The target was subunit F of the A-type ATP synthase from Methanococcus maripaludis.

Target sequence: MRIGVVGDPDVVVGFRLAGLTDVYEVKSPEQAAKAIEELNNNSEIGLIITTERIGEQIRDSISGVKKIVVEVPDKNGPIVRENDPVKVLVRNAVGVDIK

Starting antibody Fv, numbered sequentially along each chain: VH: QVQLVQSGAEVKKPGSSVKVSCKASGGTFRNLVLSWVRQAPGQGLEWMGWIIVLVGMANYAQKFQGRVIITADESSNTAYMELNSLKSEDTAVYYCAKEPSKRDGETLYIDLNLPSIWGQGTMVTVSS VL: DIVLTQTPLSLPVSLGDQASISCRSSQSLLSEYGSTRLHWYLQKPGQSPKLLIYKVSNRFSGVPDRFSGSGSGTDFTLKISRVEAEDLGVYFCSQSVSISSVTFGAGTKLELK

In silico complex, binder last:
């Protein structure tokens, strides 16, 4: 089972640098809904990560998704800051300590 | 309703490791996200990390990065937290807890970092 | 890290009193959509913590309506309209603003006078 990610540019950079390949950068609710539909139709994808914001914007559009949707908090601080307890390997892969 | 039952109390020496188990029942184990939180005697709560069982992906608090390993075994419906290089400061009650989930239509939503259903806790004492 | 400061640390009450517990964060907990990830837990003596209120004001399943939460930004309050014996214990606020940062307040002990 693989992980799909749908998020704004700032969210997806961290996941892409962590080695996830099924990552969709979206800038509108319409793009988000389309990305979620593509991931839902992919039998290799078992879990979709998106943000609280995107989930709220397209809730009615994705009610038929047959997968686990994990909603992460929208960014209220840099996702790559050192106080982010994401795995050490992910932090090292990003290679950025922005304060 | 999901229930979480943890392994029994342990006494450990400094420098050793402990592996606490958390057995889930009453739900579909692979659909769970499980967190680990500890509480030193007379102290507050300290988040350690979580695991998304379906994909085996764990996330750790920076303080514990490199010392903690969180895993899940679907064949036994059991999650594990292993803490290495134990110090006396690691004396605490260790809790596993389930992140809340909501089914809306065919979709299962999980809201992270909001543990709602907690196991009974496992006392780990680290002493010479 | 976001520091949560609870006041008071100890709150003596009589049964039937109103109780009010404050949680102040070192930085704003607002998200882009106003979903503020500030939560309240109760730990009764000898028990594990239980979720009471999530995202400022939402009561978790089975939580009586005498519990209410309010606040925004950096200042948050948990209120109990009529304290009952089963409400005694330690109350913790918690924040989960980012995927990898969860912190808790030091707790407020609600106890009988």
């Amino acid at each position: 089972m693989r992980i799909g990610v749908v998020g704004d540019p700032d969210v997806v950079v961290g996941f892409r640098l962590a080695g996830l390949t099924d990552v969709y950068e979206v800038k509108s609710p319409e793009q988000a809904a389309k990305a979620i539909e593509e991931l839902n139709n992919n039998s290799e994808i078992g879990l979709i990560i998106t943000t609280e914001r995107i989930g709220e914007q397209i809730r009615d559009s994705i009610s038929g998704v047959k997968k686990i949707v994990v909603e992460v908090p929208d960014k209220n601080g840099p996702i790559v800051r050192e106080n982010d307890p994401v795995k050490v390997l992910v932090r090292n892969a990003v290679g950025v300590d922005i304060k | 309703q999901v229930q979480l039952v943890q392994s029994g109390a342990e006494v450990k020496k400094p420098g050793s490791s402990v592996k606490v188990s958390c057995k889930a029942s009453g739900g579909t184990f692979r659909n769970l996200v499980l967190s680990w939180v500890r509480q030193a005697p007379g102290q507050g709560l300290e988040w350690m990390g979580w695991i998304i069982v379906l994909v085996g992906m764990a996330n750790y608090a920076q303080k514990f990065q490199g010392r903690v390993i969180i895993t899940a075994d679907e064949s036994s419906n059991t999650a594990y937290m292993e803490l290495n290089s134990l110090k006396s400061e690691d004396t605490a009650v260790y809790y596993c807890a389930k992140e809340p989930s909501k089914r809306d239509g065919e979709t299962l939503y999980i809201d992270l970092n909001l543990p709602s259903i907690w196991g009974q806790g496992t006392m780990v004492t680290v002493s010479s | 890290d976001i520091v949560l400061t609870q006041t008071p640390l100890s709150l003596p009450v009589s049964l039937g009193d109103q109780a009010s517990i404050s949680c102040r964060s070192s930085q704003s907990l607002l998200s882009e959509y106003g979903s503020t990830r500030l939560h309240w837990y109760l730990q009764k003596p000898g028990q594990s913590p239980k979720l009471l209120i999530y995202k400022v004001s939402n009561r978790f399943s089975g939580v009586p309506d005498r519990f209410s939460g309010s606040g925004s930004g950096t200042d948050f309050t948990l209120k109990i309209s009529r304290v009952e014996a089963e409400d005694l214990g330690v109350y913790f606020c918690s924040q989960s603003v980012s995927i990898s940062s969860v912190t808790f307040g030091a707790g407020t002990k609600l106890e009988l006078k």

All structures and outcomes described here were predicted by computation, and none was measured in an experiment.

## Trial 1: H:Tyr109Trp

H:Tyr109, in CDR-H3, lay against the target's Arg59, Ile62 and Val69 (H: and L: mark the antibody's heavy and light chains, and target residues have no prefix). With tryptophan in its place, predicted binding was stronger, and this design became the baseline.

The larger ring kept those partners and added Gly55 and Glu71. The antibody shifted, costing H:Thr107 its hydrogen bonds to the Ile62 and Ser63 backbone and bringing H:Asp104 near Asp60 and H:Asp111 near Glu71. Broader packing apparently outweighed these drawbacks.

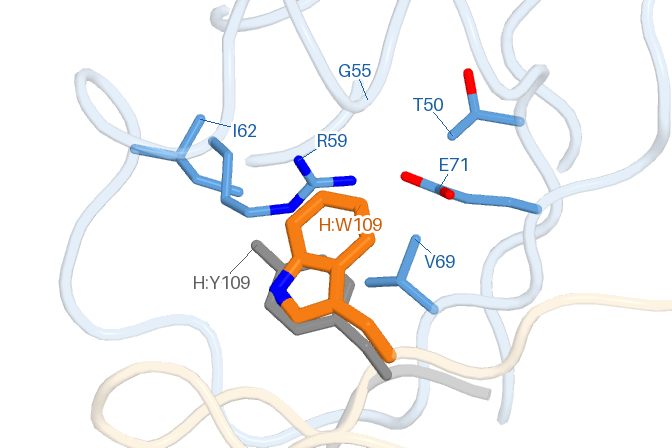
H:Tyr109Trp, with the old side chain in gray, the new one in orange, and target residues including Gly55, Arg59, Ile62, Val69 and Glu71 in blue. Only one of the repeated predictions is pictured each time, with dashes for its possible hydrogen bonds; the text counts only contacts that most of the models share.

## Trial 2: L:Ile99Leu

L:Ile99 in CDR-L3 rested on Val72. Changing it to leucine was predicted to be neutral, so the baseline stood. Leucine reached Pro73 as well as Val72, but the two isomers probably offered similar hydrophobic cover.

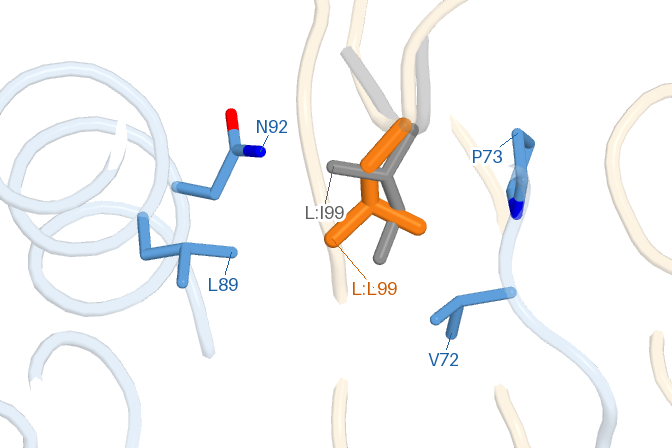
L:Ile99Leu near Val72 and Pro73, with the old binder overlaid on the new pose.

## Trial 3: H:Lys102Trp

H:Lys102 in CDR-H3 had no consistent contact with the target. The calculation favored tryptophan here, and the substitution was kept.

The ring only grazed Arg59 and Glu71, but the binder settled differently. H:Glu106 gained a backbone hydrogen bond with Ser63 and contact with Gly64, while H:Thr107 recovered its bond to Ile62. The benefit may have come indirectly, through a better-seated loop.

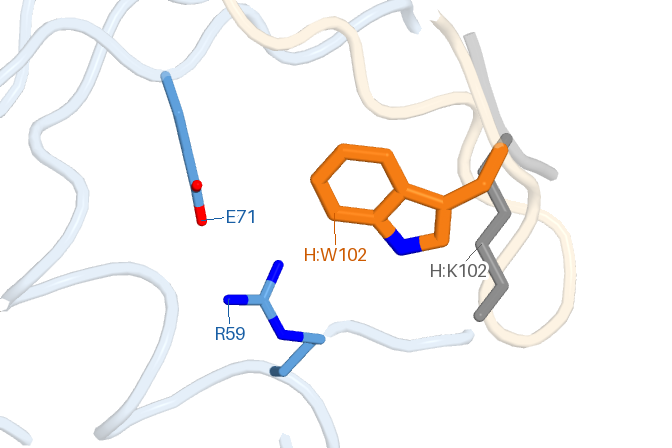
H:Lys102Trp beside the target's Arg59 and Glu71.

## Trial 4: H:Asp104Ser and L:Ser96Gly

H:Asp104 in CDR-H3 leaned on Arg59, close to the negatively charged Asp60, while L:Ser96 in CDR-L3 brushed Pro73. Predicted affinity was higher with the pair of substitutions, and both entered the baseline.

In the adjusted complex, the new serine still met Arg59 and the glycine still skimmed Pro73. Relief of repulsion from Asp60 is a plausible explanation, although neither change was tested alone.

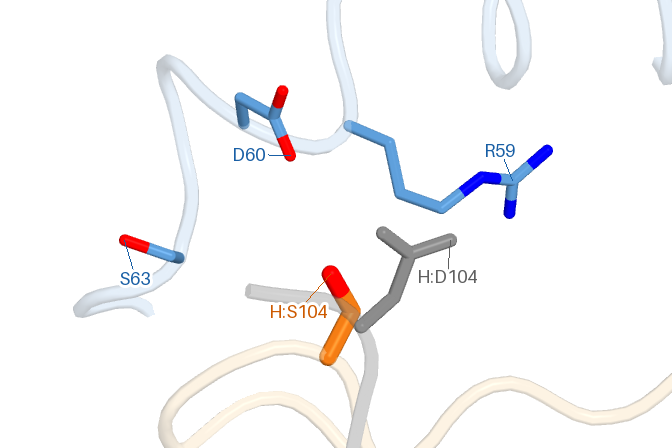
H:Asp104Ser with the target's Arg59, Asp60 and Ser63.

## Trial 5: L:Glu32Arg

This substitution reversed the charge of a CDR-L1 residue that lacked a stable target partner. Predicted binding was essentially unchanged, and the baseline kept glutamate. Although the binder moved, arginine made only glancing contact with Asp10, apparently too little to matter.

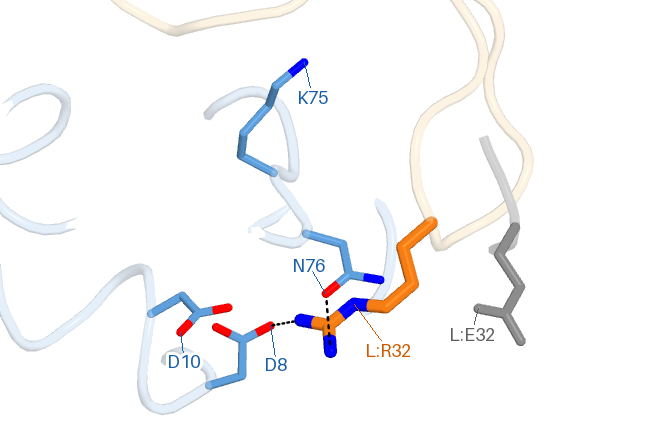
L:Glu32Arg near Asp8, Asp10, Lys75 and Asn76, with the old binder overlaid on the new pose.

## Trial 6: H:Asp111Ser, L:Glu32Arg and L:Val97Thr

H:Asp111 in CDR-H3 sat near the like-charged Glu71, L:Glu32 still had no steady partner, and L:Val97 in CDR-L3 lightly touched Pro73, Lys75 and Asn76. The combination was predicted to be beneficial, and all three substitutions were carried forward.

The new contacts were faint: serine with Glu71, arginine with Lys75, and threonine with Pro73, Asp74 and Asn76. As the antibody repositioned, H:Leu54 met Leu47, and L:Ser35 lost a backbone hydrogen bond to Glu52. Removing another acid from beside a target acid may have helped, but the trial did not isolate that effect.

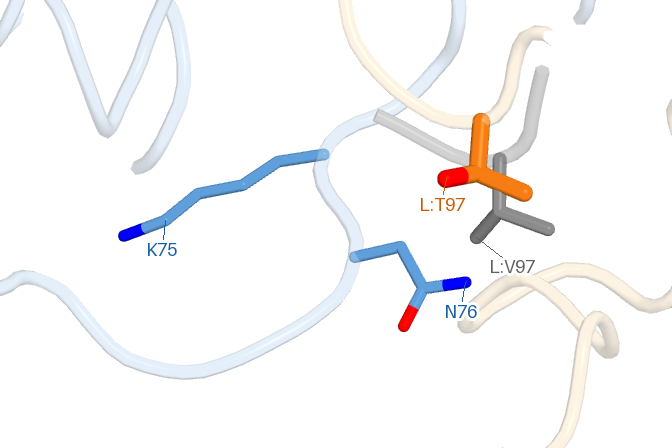
L:Val97Thr beside the target's Lys75 and Asn76.

## Trial 7: L:Arg37Ser and L:Thr97Leu

L:Arg37 in CDR-L1 formed a salt bridge with Glu52 and lay against Pro73, while L:Thr97 skimmed Pro73, Asp74 and Asn76. Replacing both left predicted affinity about level, and neither change was kept.

Serine gave up the salt bridge, L:Ser35 lost its hydrogen bond to Glu52, and H:Ile52 parted from Leu47. In exchange, the leucine settled against Asn76, L:Leu30 reached Ile79, and L:Arg32 gained packing and a backbone hydrogen bond with Lys75. Gains and losses may have cancelled.

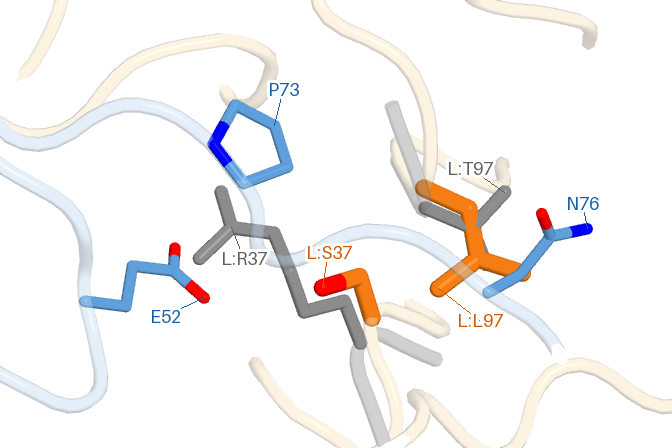
L:Thr97Leu and L:Arg37Ser with the target's Glu52, Pro73 and Asn76.

## Trial 8: L:Ile99Leu

By now L:Ile99 contacted Val94 and Gly95 as well as Val72. Leucine was again predicted to be neutral and was not adopted. It touched Phe15, Val72 and Pro73, while H:Trp102 pressed closer to Glu71. One set of largely nonpolar contacts seemed as good as the other.

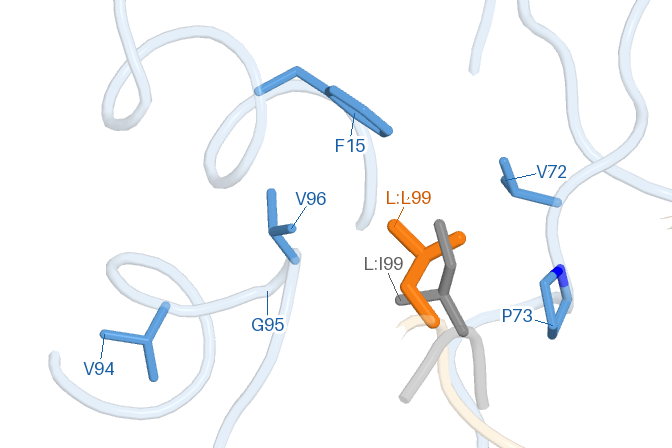
L:Ile99Leu among the target's Phe15, Val72, Pro73, Val94 and Gly95.

## Trial 9: H:Ala58Arg and H:Ile110Trp

H:Ala58 in CDR-H2 just reached Asp97. H:Ile110 in CDR-H3 rested on Ile68 and paired its backbone with Val69 and Glu71 in a target strand. The calculation strongly disfavored the double substitution, leaving the baseline in place.

Arginine brushed Asn92 and Ala93, tryptophan kept the old contacts and added Val70, and H:Met57 reached Ile49 as the binder moved. These contacts do not explain the loss. A bulky ring might have strained the strand pairing, but either substitution could have been responsible.

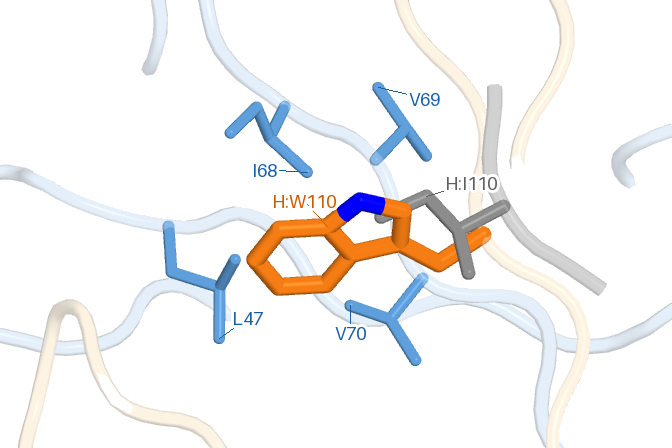
H:Ile110Trp with the target's Leu47, Ile68, Val69 and Val70.

## Trial 10: H:Trp109Tyr

H:Trp109 spanned Gly55, Arg59, Ile62, Val69 and Glu71. Restoring the original tyrosine made predicted binding weaker, so tryptophan stayed.

The smaller ring lost Gly55 and Ile62, and H:Thr107 lost its backbone pairing with Val65. Together with the first trial, this suggested that tryptophan better filled the space between the target's helix and strand.

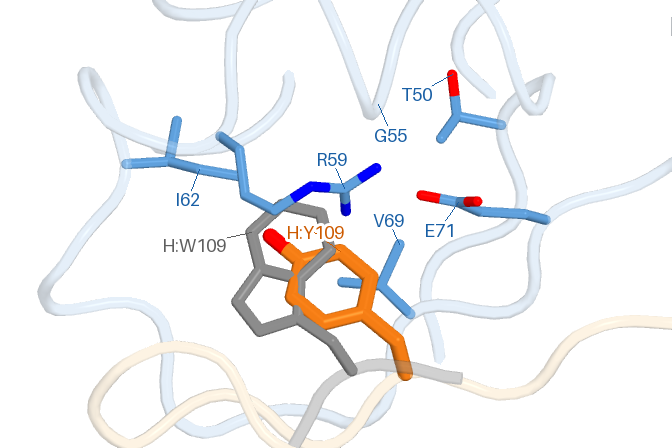
H:Trp109Tyr among the target's Gly55, Arg59, Ile62, Val69 and Glu71.

## Trial 11: H:Val55Tyr, L:Arg37Lys and L:Ile99Leu

H:Val55 in CDR-H2 nestled against Ile3 and Leu47. L:Arg37 engaged Glu52 and Pro73, and L:Ile99 touched Val72, Val94 and Gly95. Predicted affinity was far lower after these substitutions, and they were dropped.

In a shifted complex, tyrosine added packing with Met1 and Gly46 and hydrogen bonds to the backbone of Arg2, Gly46 and Leu47. Lysine kept the Glu52 salt bridge but lost Pro73, and leucine met Val72, Pro73 and Pro85. The contacts offer no clear cause for so large a drop. Since leucine alone had been neutral, suspicion falls on tyrosine, lysine or the combination.

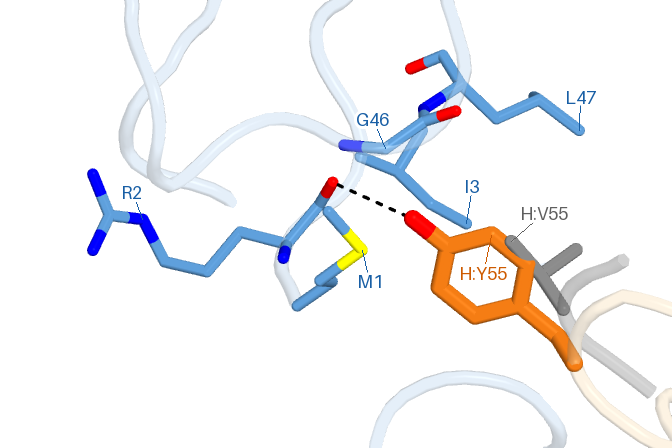
H:Val55Tyr beside the target's Met1, Arg2, Ile3, Gly46 and Leu47.

## Trial 12: H:Glu106Asp

H:Glu106 in CDR-H3 made a salt bridge with Lys66, contact with Gly64 and a backbone hydrogen bond with Ser63. Shortening it to aspartate made little difference to predicted binding, and the baseline held.

Aspartate only grazed Gly64, Val65 and Lys66, and H:Thr107 lost its bonds to Ile62 and Ser63. These polar interactions may have contributed little overall, as often happens where water can compete.

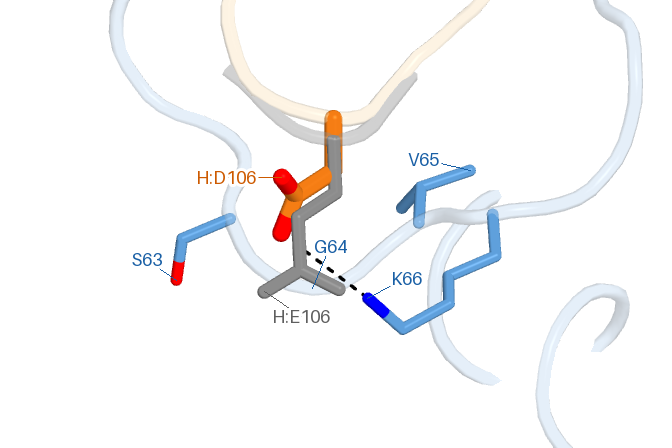
H:Glu106Asp along the target loop from Ser63 to Lys66.

## Trial 13: L:Leu29Arg

L:Leu29 in CDR-L1 had marginal contact with Asn76. Arginine was neither favored nor disfavored by the calculation, so leucine remained. The new side chain touched Asn76 just as lightly, and H:Leu54 slipped off Leu47. The substituted position was probably too peripheral to have much influence.

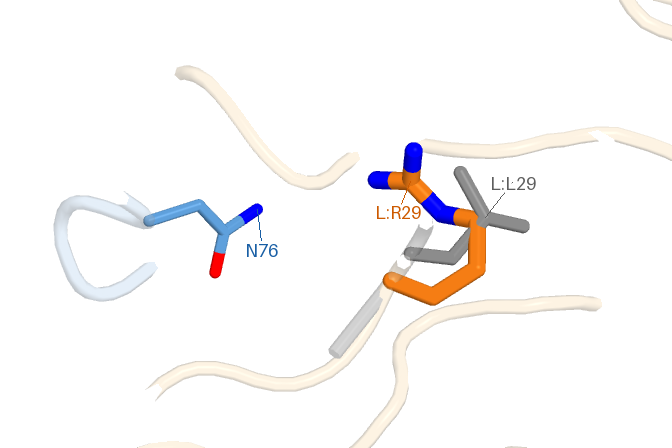
L:Leu29Arg next to the target's Asn76.

## Trial 14: H:Gly105Pro, H:Glu106Val and L:Ser35Lys

In CDR-H3, H:Gly105 brushed Ser63 and H:Glu106 engaged Ser63, Gly64 and Lys66. L:Ser35 in CDR-L1 hydrogen-bonded to Glu52. This set was predicted to be strongly deleterious and was discarded.

Proline made no lasting contact, valine kept the packing but lost the salt bridge and backbone bond, and lysine left Glu52 for Glu56. H:Ser104 also lost Arg59, and H:Thr107 its bond to Ile62. Because losing the salt bridge had been tolerated with aspartate, likelier causes were a loop distorted by proline or branched valine, or the change beside Glu52. The trial could not separate them.

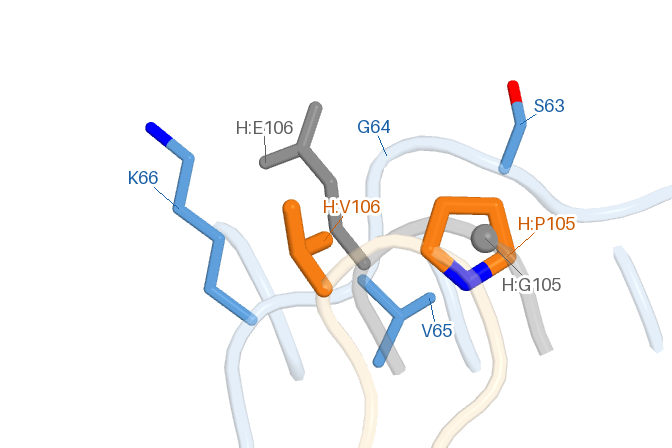
H:Glu106Val and H:Gly105Pro with the target's Ser63, Gly64, Val65 and Lys66.

## Trial 15: L:Ser35Thr and L:Ile99Tyr

L:Ser35 bonded to Glu52, while L:Ile99 lay against Val72, Val94 and Gly95. With threonine and tyrosine substituted, predicted affinity stayed about the same, and the baseline was retained.

Threonine preserved the hydrogen bond, and tyrosine met Phe15 and Val72. The binder also shifted, bringing heavy-chain residues against the target's terminal Ile98 and Lys99, to no evident benefit. Both new side chains probably did much the same jobs as the old ones.

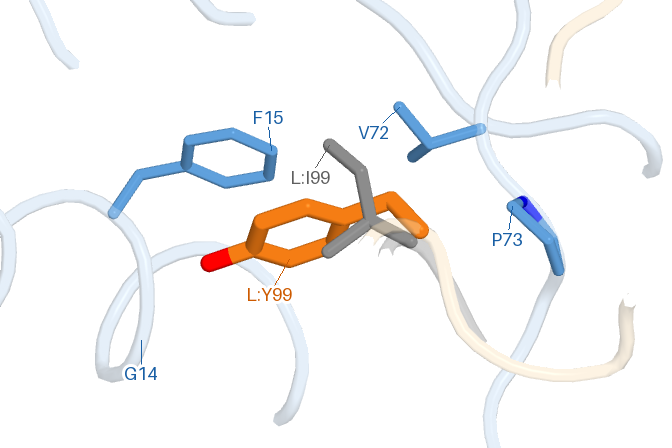
L:Ile99Tyr near Gly14, Phe15, Val72 and Pro73, with the old binder overlaid on the new pose.

## The best design and what the predictions favor

The best design came from trial 6, with predicted binding far stronger than at the start. It carried H:Lys102Trp, H:Asp104Ser, H:Tyr109Trp, H:Asp111Ser, L:Glu32Arg, L:Ser96Gly and L:Val97Thr.

Final sequence: VH: QVQLVQSGAEVKKPGSSVKVSCKASGGTFRNLVLSWVRQAPGQGLEWMGWIIVLVGMANYAQKFQGRVIITADESSNTAYMELNSLKSEDTAVYYCAKEPSWRSGETLWISLNLPSIWGQGTMVTVSS VL: DIVLTQTPLSLPVSLGDQASISCRSSQSLLSRYGSTRLHWYLQKPGQSPKLLIYKVSNRFSGVPDRFSGSGSGTDFTLKISRVEAEDLGVYFCSQGTSISSVTFGAGTKLELK

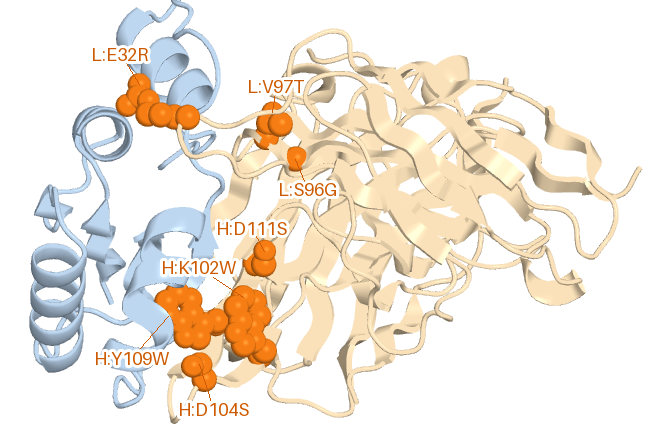
The final complex, with the target in pale blue, the binder in pale orange, and side chains that differ from the start as orange spheres.

The predictions favor a CDR-H3 whose backbone, at H:Leu108, H:Ile110 and H:Leu112, pairs with the target strand at Val69 and Glu71. The clearest side-chain preference is for the broad ring of H:Trp109 between that strand and the neighboring helix. H:Trp102 also helps, perhaps by positioning the loop. Small neutral residues appear preferable to acids near Asp60 and Glu71, although H:Ser104 and H:Ser111 each arrived with other changes.

Around this core, the favored design sets aliphatic CDR-H2 side chains against Ile3 and Leu47 and offers Glu52 a hydroxyl and positive charges from L:Ser35, L:Arg37 and L:Lys55. Beside Val72, leucine or tyrosine can stand in for L:Ile99. The combinations to avoid are those that put large aromatics in place of H:Val55 or H:Ile110, or restrictive residues at H:Gly105 and H:Glu106, though none of these changes was tested alone. Extra contacts by themselves were no guarantee of stronger predicted binding.